Mutating a minibinder against a Hymenobacter STAS/SEC14 protein

The target is a STAS/SEC14 domain-containing protein from Hymenobacter.

Target sequence: MELQLLHETPNLAVFFDPANQWLFVDWRGDLTLALVQDNCVAVAQYLMDARYARILNSNVGVTSMAPNVPAWLAREFLPYLRLVDVQQVAWVHSPNLRVKCYTDTVLHGSDAPSVHVFDDLESAVTWLRTTYRLPVFSVGAMAA

Starting minibinder: DELARLFRAYWSATDPEERKEAREKLIAHARRMRAEIDPDRLTESTYRLYEFLTKLIRYLEGR

Computed backbone of the complex, before any changes:
Amino acid sequence: MELQLLHETPNLAVFFDPANQWLFVDWRGDLTLALVQDNCVAVAQYLMDARYARILNSNVGVTSMAPNVPAWLAREFLPYLRLVDVQQVAWVHSPNLRVKCYTDTVLHGSDAPSVHVFDDLESAVTWLRTTYRLPVFSVGAMAA
Amino acid sequence: DELARLFRAYWSATDPEERKEAREKLIAHARRMRAEIDPDRLTESTYRLYEFLTKLIRYLEGR
Repeated sequence: MELQLLHETPNLAVFFDPANQWLFVDWRGDLTLALVQDNCVAVAQYLMDARYARILNSNVGVTSMAPNVPAWLAREFLPYLRLVDVQQVAWVHSPNLRVKCYTDTVLHGSDAPSVHVFDDLESAVTWLRTTYRLPVFSVGAMAA
Repeated sequence: DELARLFRAYWSATDPEERKEAREKLIAHARRMRAEIDPDRLTESTYRLYEFLTKLIRYLEGR
């Protein structure tokens, strides 16, 4: 599957996945709140410019996270995702247990957008493929 | 670009007065951007932007 790189910083890579028609957001390294906020501004612009119903969000490469990051995401960034018509977010945990604990305790149960957490990318991909019906635009891309 | 800068200011503000001021600036800018879009001559992209700005203004006004 050939991903299209849209944006890259030391802590974030954002790809469009043309085969699946979703945004793949890949975080890495040590995440402070300021770094997350800066990178979320960039993600927000891609979501405003082109609408993506589904996001694959990966923390697999995240080595540490400030404990106030998940609460901020839930309070400020997840409501923004609703404004740009994101329906589903698959959130893949960091293998770091402290980071996993922080994100799991805050992100569980989001209803709009629907956020589900996973321990691995394969499970997240399966969920995104099987729980969402593709819009008309995706049918055109697949037919071509 | 300017929208991104204003979002950053709003999202990073911790002081209540700073946050209120940042919110008001973001609303004002969103209104200016929307006013520049002619609702009688929308393309698909300007329609999406107009709709987003309308939702954003309503959301921010409720905060």

All structures here are computer models, and the binding outcomes are predicted from them, not measured.

1. The starting binder is our first reference, and the mutations are Leu49→Gln, Lys55→Arg and Leu56→Ser. The leucines graze target Met48 and Leu83, respectively, while Lys55 hydrogen-bonds to the target's Leu83 backbone and forms a salt bridge with its Asp85. The predicted outcome for target engagement is a large loss. No reliable pose emerges, perhaps because two polar replacements for leucine unsettle the packing of the binder's third helix.

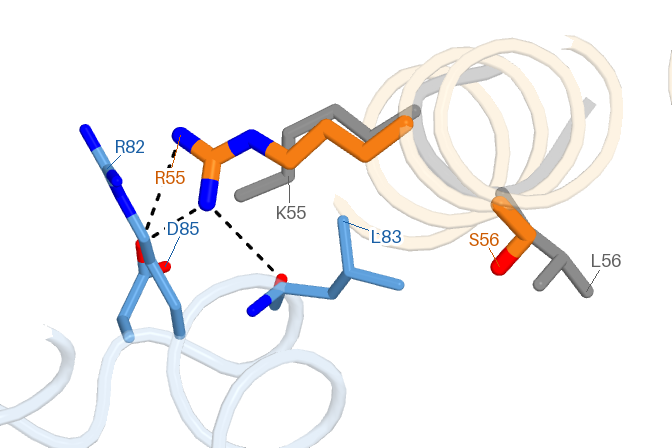
Lys55→Arg and Leu56→Ser near target Leu83 and Asp85, with old side chains in gray, new ones in orange and target residues in blue. Only one of the repeated predictions is pictured each time, with dashes for its possible hydrogen bonds; the text counts only contacts that most of the models share.

2. Next come Arg8→Met, Arg19→Met, Lys55→Ala and Tyr59→Arg. The first three originals form salt bridges with target Asp38, Glu76 and Asp85, and Tyr59 rests on target Pro79 and Leu83. For binding, the set is predicted to be very harmful. The binder has no convincing placement, plausibly because it gives up three charge pairs and an aromatic contact at once.

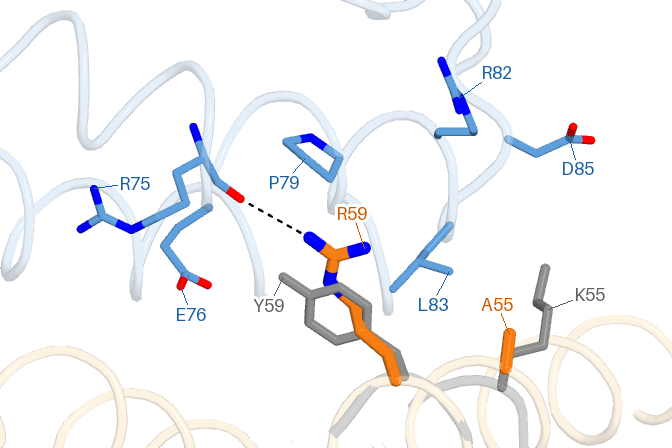
Tyr59→Arg and Lys55→Ala beside target Pro79, Leu83 and Asp85.

3. This variant combines Leu3→Ile, Leu49→Ile and Lys55→Leu. Both original leucines touch target Met48, Leu49 only lightly, and Lys55 engages target Leu83 and Asp85. The prediction is a large loss of affinity. There is no dependable pose to inspect, but the missing lysine charge and isoleucine's poorer fit in helices could both contribute.

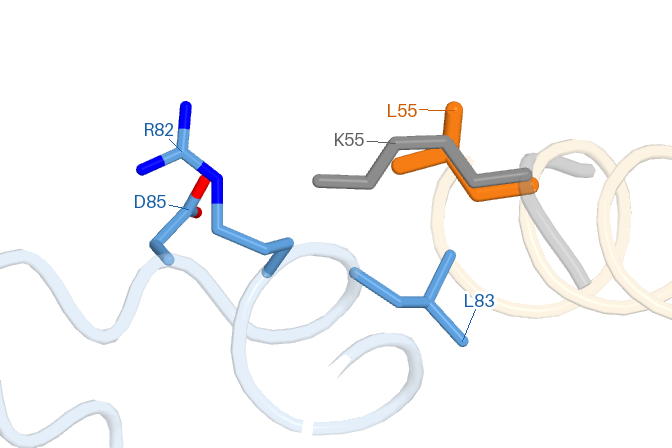
Lys55→Leu with target Arg82, Leu83 and Asp85.

4. The mutations are Arg8→His, Arg19→Asn and Phe52→Tyr. The arginines pair with target Asp38 and Glu76, and Phe52 sits among target Met48, Tyr80, Leu83 and Val84. Against the target, the variant is predicted to perform on par with the reference, which stays. Asn19 has no lasting contact, but His8 hydrogen-bonds to target Asp38, and Tyr52 keeps most of the packing while bonding to target Tyr80. These hydrogen bonds may offset the lost salt bridges.

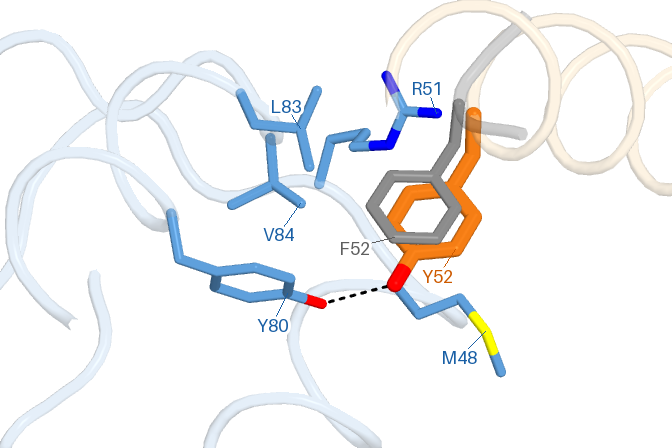
Phe52→Tyr among target Met48, Tyr80, Leu83 and Val84.

5. Now we have Leu3→Phe, Arg48→Trp and Leu56→Phe. Leu3 lies against target Met48, Arg48 makes a backbone hydrogen bond with target Arg51, and Leu56 brushes target Leu83. In the model, the trio seems to enhance affinity greatly, and it becomes the reference. Phe3 spans target Gln45 and Met48, and Phe56 reaches target Tyr80. Trp48 covers the target's Met48, Arg51 and Val84 and hydrogen-bonds to its Asp85. The larger rings probably bury more nonpolar surface, though none can be credited alone.

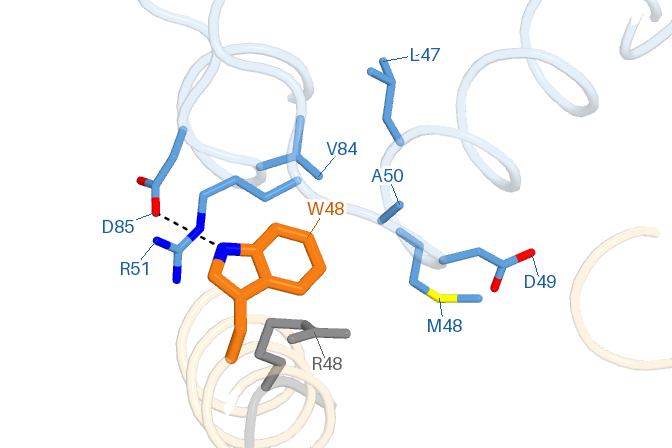
Arg48→Trp with target Met48, Arg51, Val84 and Asp85.

6. This variant carries Phe7→Ile, Trp11→Thr, Leu49→Trp and Phe52→Leu. Phe7 and Trp11 share target Val41 and Ala44, with Trp11 extending to target Trp72 and Phe77. Leu49 and Phe52 both meet target Met48. The combination appears to impair predicted binding severely. No trustworthy pose remains, suggesting that the smaller side chains cannot replace three aromatics, or that Trp49 crowds its neighbors.

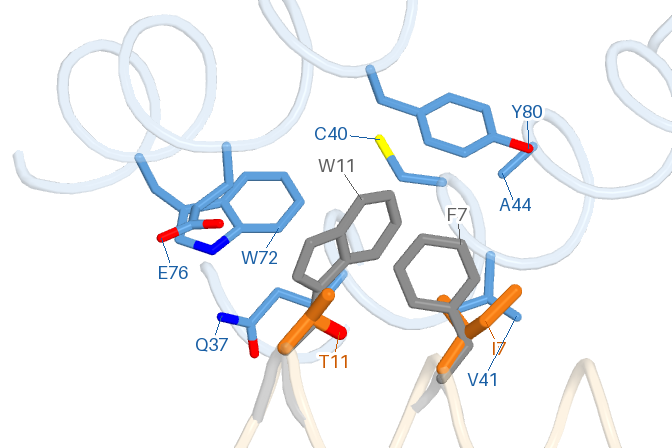
Trp11→Thr and Phe7→Ile, overlaid on the reference pose, near target Val41, Ala44, Trp72 and Tyr80.

7. Here the mutations are Glu44→Gln, Leu49→Ile and Phe52→Glu. Glu44 touches target Gly140, Leu49 touches target Met48, and Phe52 occupies the target's hydrophobic patch around Tyr80. The computed outcome for target engagement is a loss. Gln44 and Ile49 hold no steady contacts, and Glu52 trades the patch for a salt bridge with target Arg51. That charge pair is probably poor compensation for the ring's packing.

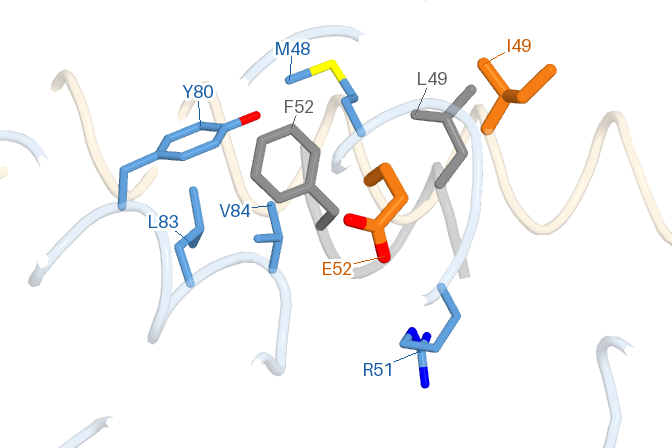
Phe52→Glu and Leu49→Ile beside target Met48, Arg51 and Tyr80.

8. Next are Arg8→Tyr, Thr43→Met and Phe56→Arg. Arg8 pairs with target Asp38, Thr43 sits in a loop with no regular target partner, and Phe56 leans on target Tyr80. For binding, these mutations are expected to be very harmful. The model cannot place the binder with confidence. Removing a salt bridge and putting charge at a hydrophobic position are both plausible causes.

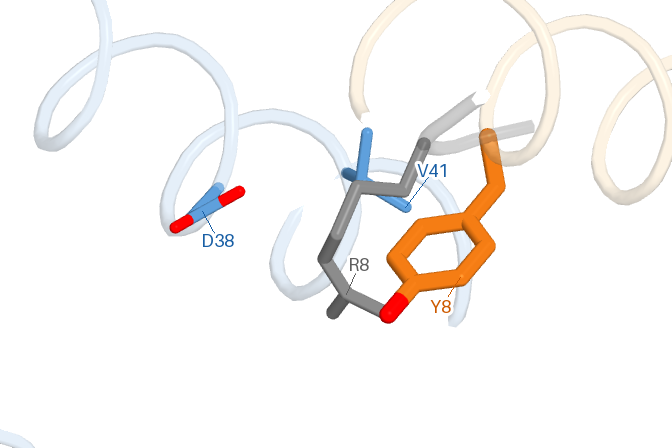
Arg8→Tyr next to target Asp38 and Val41.

9. This set is Phe3→Thr, Tyr10→Gln, Trp11→Ile and Arg63→His. Phe3 covers target Gln45 and Met48, and Trp11 nestles among target Val41, Trp72 and Phe77. Tyr10 skims target Glu76, which also pairs with the binder's terminal Arg63. The predicted result is a steep drop in affinity. No clear pose survives, and shrinking the first helix's aromatics, Trp11 among them, is a likely reason.

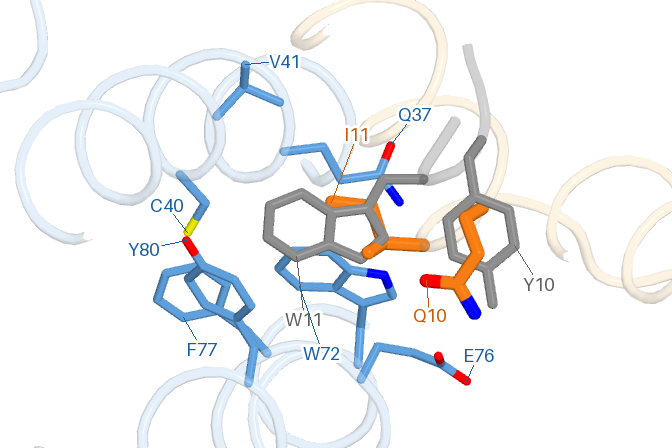
Trp11→Ile and Tyr10→Gln with target Val41, Trp72, Glu76 and Phe77.

10. The variant brings together Phe3→Tyr, Ala4→Val, Trp48→Tyr and Phe56→Ala. Phe3 and Trp48 share target Met48, Ala4 just reaches target Val41 and Gln45, and Phe56 contacts target Tyr80. Against the target, it is predicted to perform far worse than the reference. Tyr3 keeps target Met48, Val4 presses on target Gln45, and Tyr48 hydrogen-bonds to the target backbone at Leu47, Ala50 and Arg51. However, Ala56 loses contact, and binder Phe52 and Lys55 each lose an interaction with target Leu83. Those losses may outweigh the new bonds.

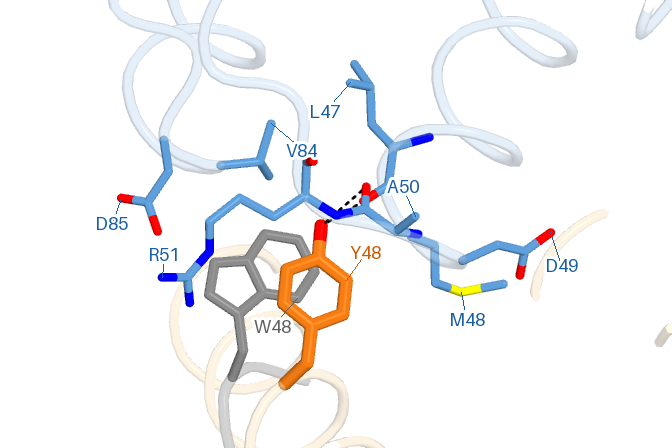
Trp48→Tyr alongside target Leu47, Met48, Ala50 and Arg51.

11. Now come Trp11→Arg, Glu44→Gly and Trp48→Phe. Trp11 fills the target's largely nonpolar site around Val41 and Trp72, Glu44 meets target Gly140, and Trp48 bonds to target Asp85. Together they seem to diminish predicted affinity sharply. No reliable complex forms in the model. Arginine probably suits the Trp11 site poorly, and glycine may also weaken the binder's third helix.

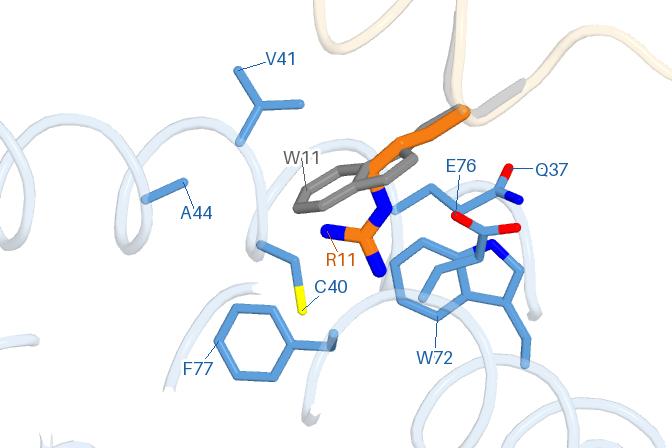
Trp11→Arg, overlaid on the reference pose, among target Cys40, Val41, Trp72 and Phe77.

12. The mutations are Phe3→Tyr, Arg8→Lys and Met33→Lys. Phe3 and the second helix's Met33 both touch target Met48, while Arg8 pairs with target Asp38. The set appears to impair modeled binding greatly. Lys8 keeps the salt bridge and Tyr3 still meets target Met48, but binder Lys33, Trp48 and Leu49 no longer pack against that methionine. Added polarity may disrupt the hydrophobic cluster around it.

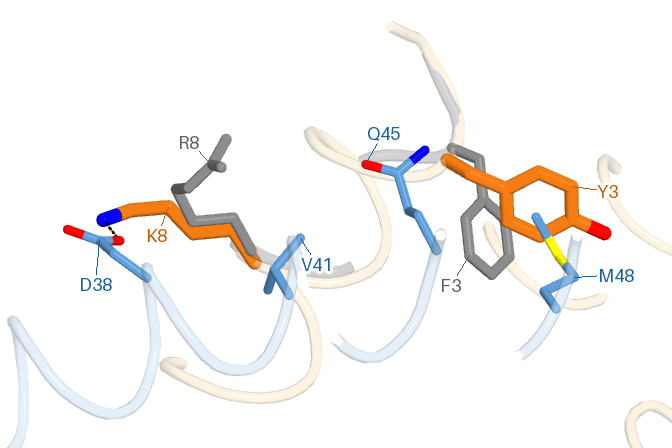
Arg8→Lys and Phe3→Tyr with target Asp38, Val41, Gln45 and Met48.

13. This variant has Tyr10→Arg, Glu44→Met, Tyr59→Asp and Arg63→Ala. Tyr10 grazes target Glu76 and Arg63 pairs with it, while Glu44 touches target Gly140 and Tyr59 covers target Pro79 and Leu83. The predicted outcome for engagement is a loss. Arg10 and Met44 make only glancing contacts, Ala63 has no steady partner, and Asp59 keeps only target Leu83. Binder Phe52 and Lys55 also stop packing on that leucine, so thinner coverage and the missing salt bridge may explain the result.

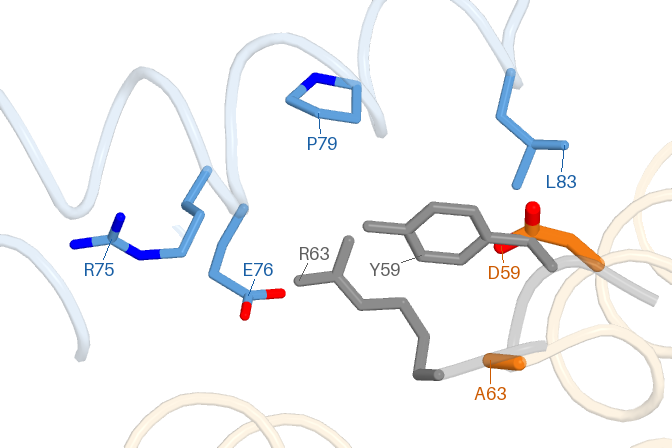
Tyr59→Asp and Arg63→Ala near target Arg75, Glu76, Pro79 and Leu83.

14. Next are Asp1→Asn, Phe3→Met, Trp48→His and Lys55→Arg. Asp1 hydrogen-bonds to target Gln45, Phe3 lies on target Gln45 and Met48, and both Trp48 and Lys55 engage target Asp85. For binding, the set is predicted to be beneficial, and it becomes the reference. Asn1, Met3 and Arg55 retain target Gln45, Met48 and Leu83, respectively, though the bonds to target Asp85 disappear. His48 hydrogen-bonds to the target backbone at Leu47 and Ala50 and, unlike the earlier Tyr48, still packs against target Val84. That combination may help, but it is not tested alone.

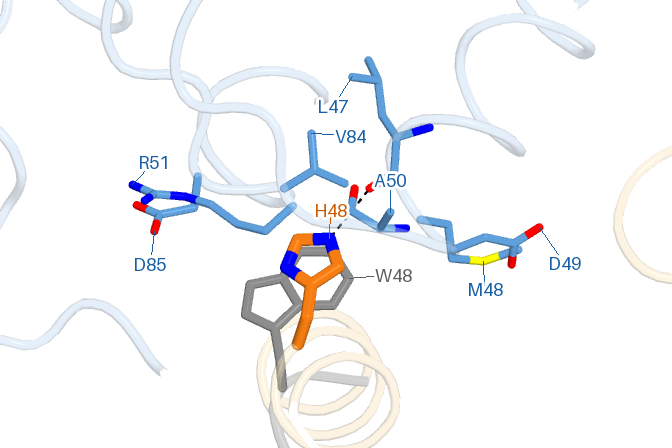
Trp48→His with target Leu47, Ala50, Arg51 and Val84.

15. Here we have Met3→Phe, Phe7→Leu and Ser45→Arg. Met3 contacts target Met48, Phe7 spans target Val41 and Tyr80, and Ser45 only brushes target Asp49. The prediction is a gain of affinity, making this variant the reference. Phe3 stays on target Met48, Leu7 keeps target Val41, and Arg45 hydrogen-bonds to the backbone of target Asp49. Binder Arg8 also picks up target Ala34 and Gln37. Arg45's longer reach and a small resettling of the first helix could both contribute.

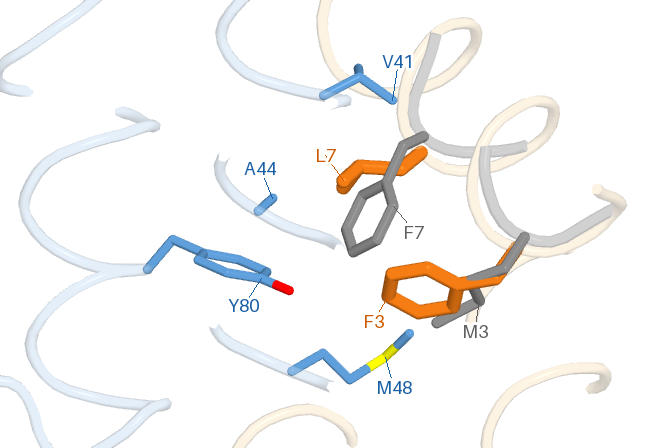
Phe7→Leu and Met3→Phe beside target Val41, Ala44, Met48 and Tyr80.

16. The mutations are Tyr47→Phe, Arg55→Lys and Arg63→His. Tyr47 has no stable target contact, Arg55 holds target Leu83, and Arg63 pairs with target Glu76 close to the target's like-charged Arg75. The variant is predicted to perform about as well as the reference, which is kept. Phe47 reaches target Met142, Lys55 preserves the hold on target Leu83, and His63 disengages. Losing an attraction and a repulsion together may roughly cancel.

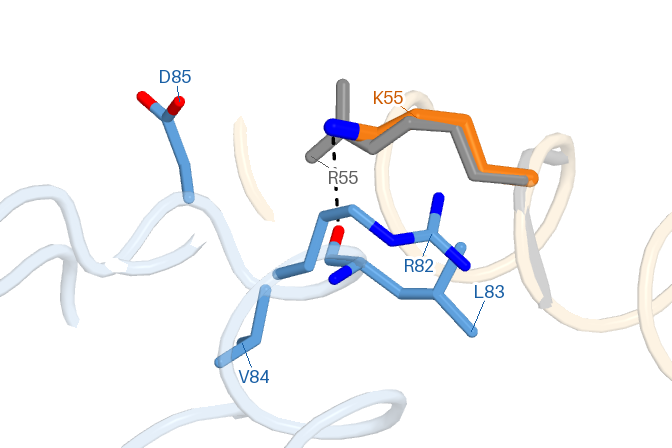
Arg55→Lys with target Arg82, Leu83, Val84 and Asp85.

The best design overall is variant 15, which builds on variants 5 and 14. It has a confidently modeled interface and is predicted to bind far better than the start. Its net mutations are Asp1→Asn, Leu3→Phe, Phe7→Leu, Ser45→Arg, Arg48→His, Lys55→Arg and Leu56→Phe.

Final sequence: NEFARLLRAYWSATDPEERKEAREKLIAHARRMRAEIDPDRLTERTYHLYEFLTRFIRYLEGR

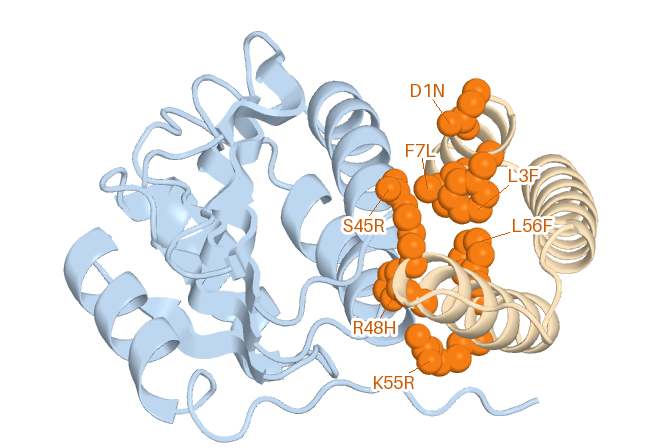
The final complex, with the target in pale blue, the binder in pale orange and side chains that differ from the start as orange spheres.

The predictions favor a binder that covers two neighboring hydrophobic areas. Trp11 fills the site around target Val41, Trp72 and Phe77, with leucine sufficient at binder position 7. Binder Phe3, Met33, Leu49, Phe52, Phe56 and Tyr59 cover the surface running from target Met48 across its Tyr80 and Leu83.

Around the edges, the models favor polar partners: Arg8 for target Asp38, Arg45 and His48 for the target backbone from Leu47 to Ala50, and lysine or arginine at binder position 55 for the backbone of target Leu83. The salt bridges from binder Arg19 and Arg63 look more negotiable.

Because every variant changes several residues, advice on single positions is an inference. Still, the predictions argue against replacing Trp11, adding polarity at binder positions 3 or 33, putting charge at 52, 56 or 59, shrinking 56, or making 55 nonpolar. Extra hydrogen bonds and salt bridges are not expected to make up for stripping hydrophobic cover from this target.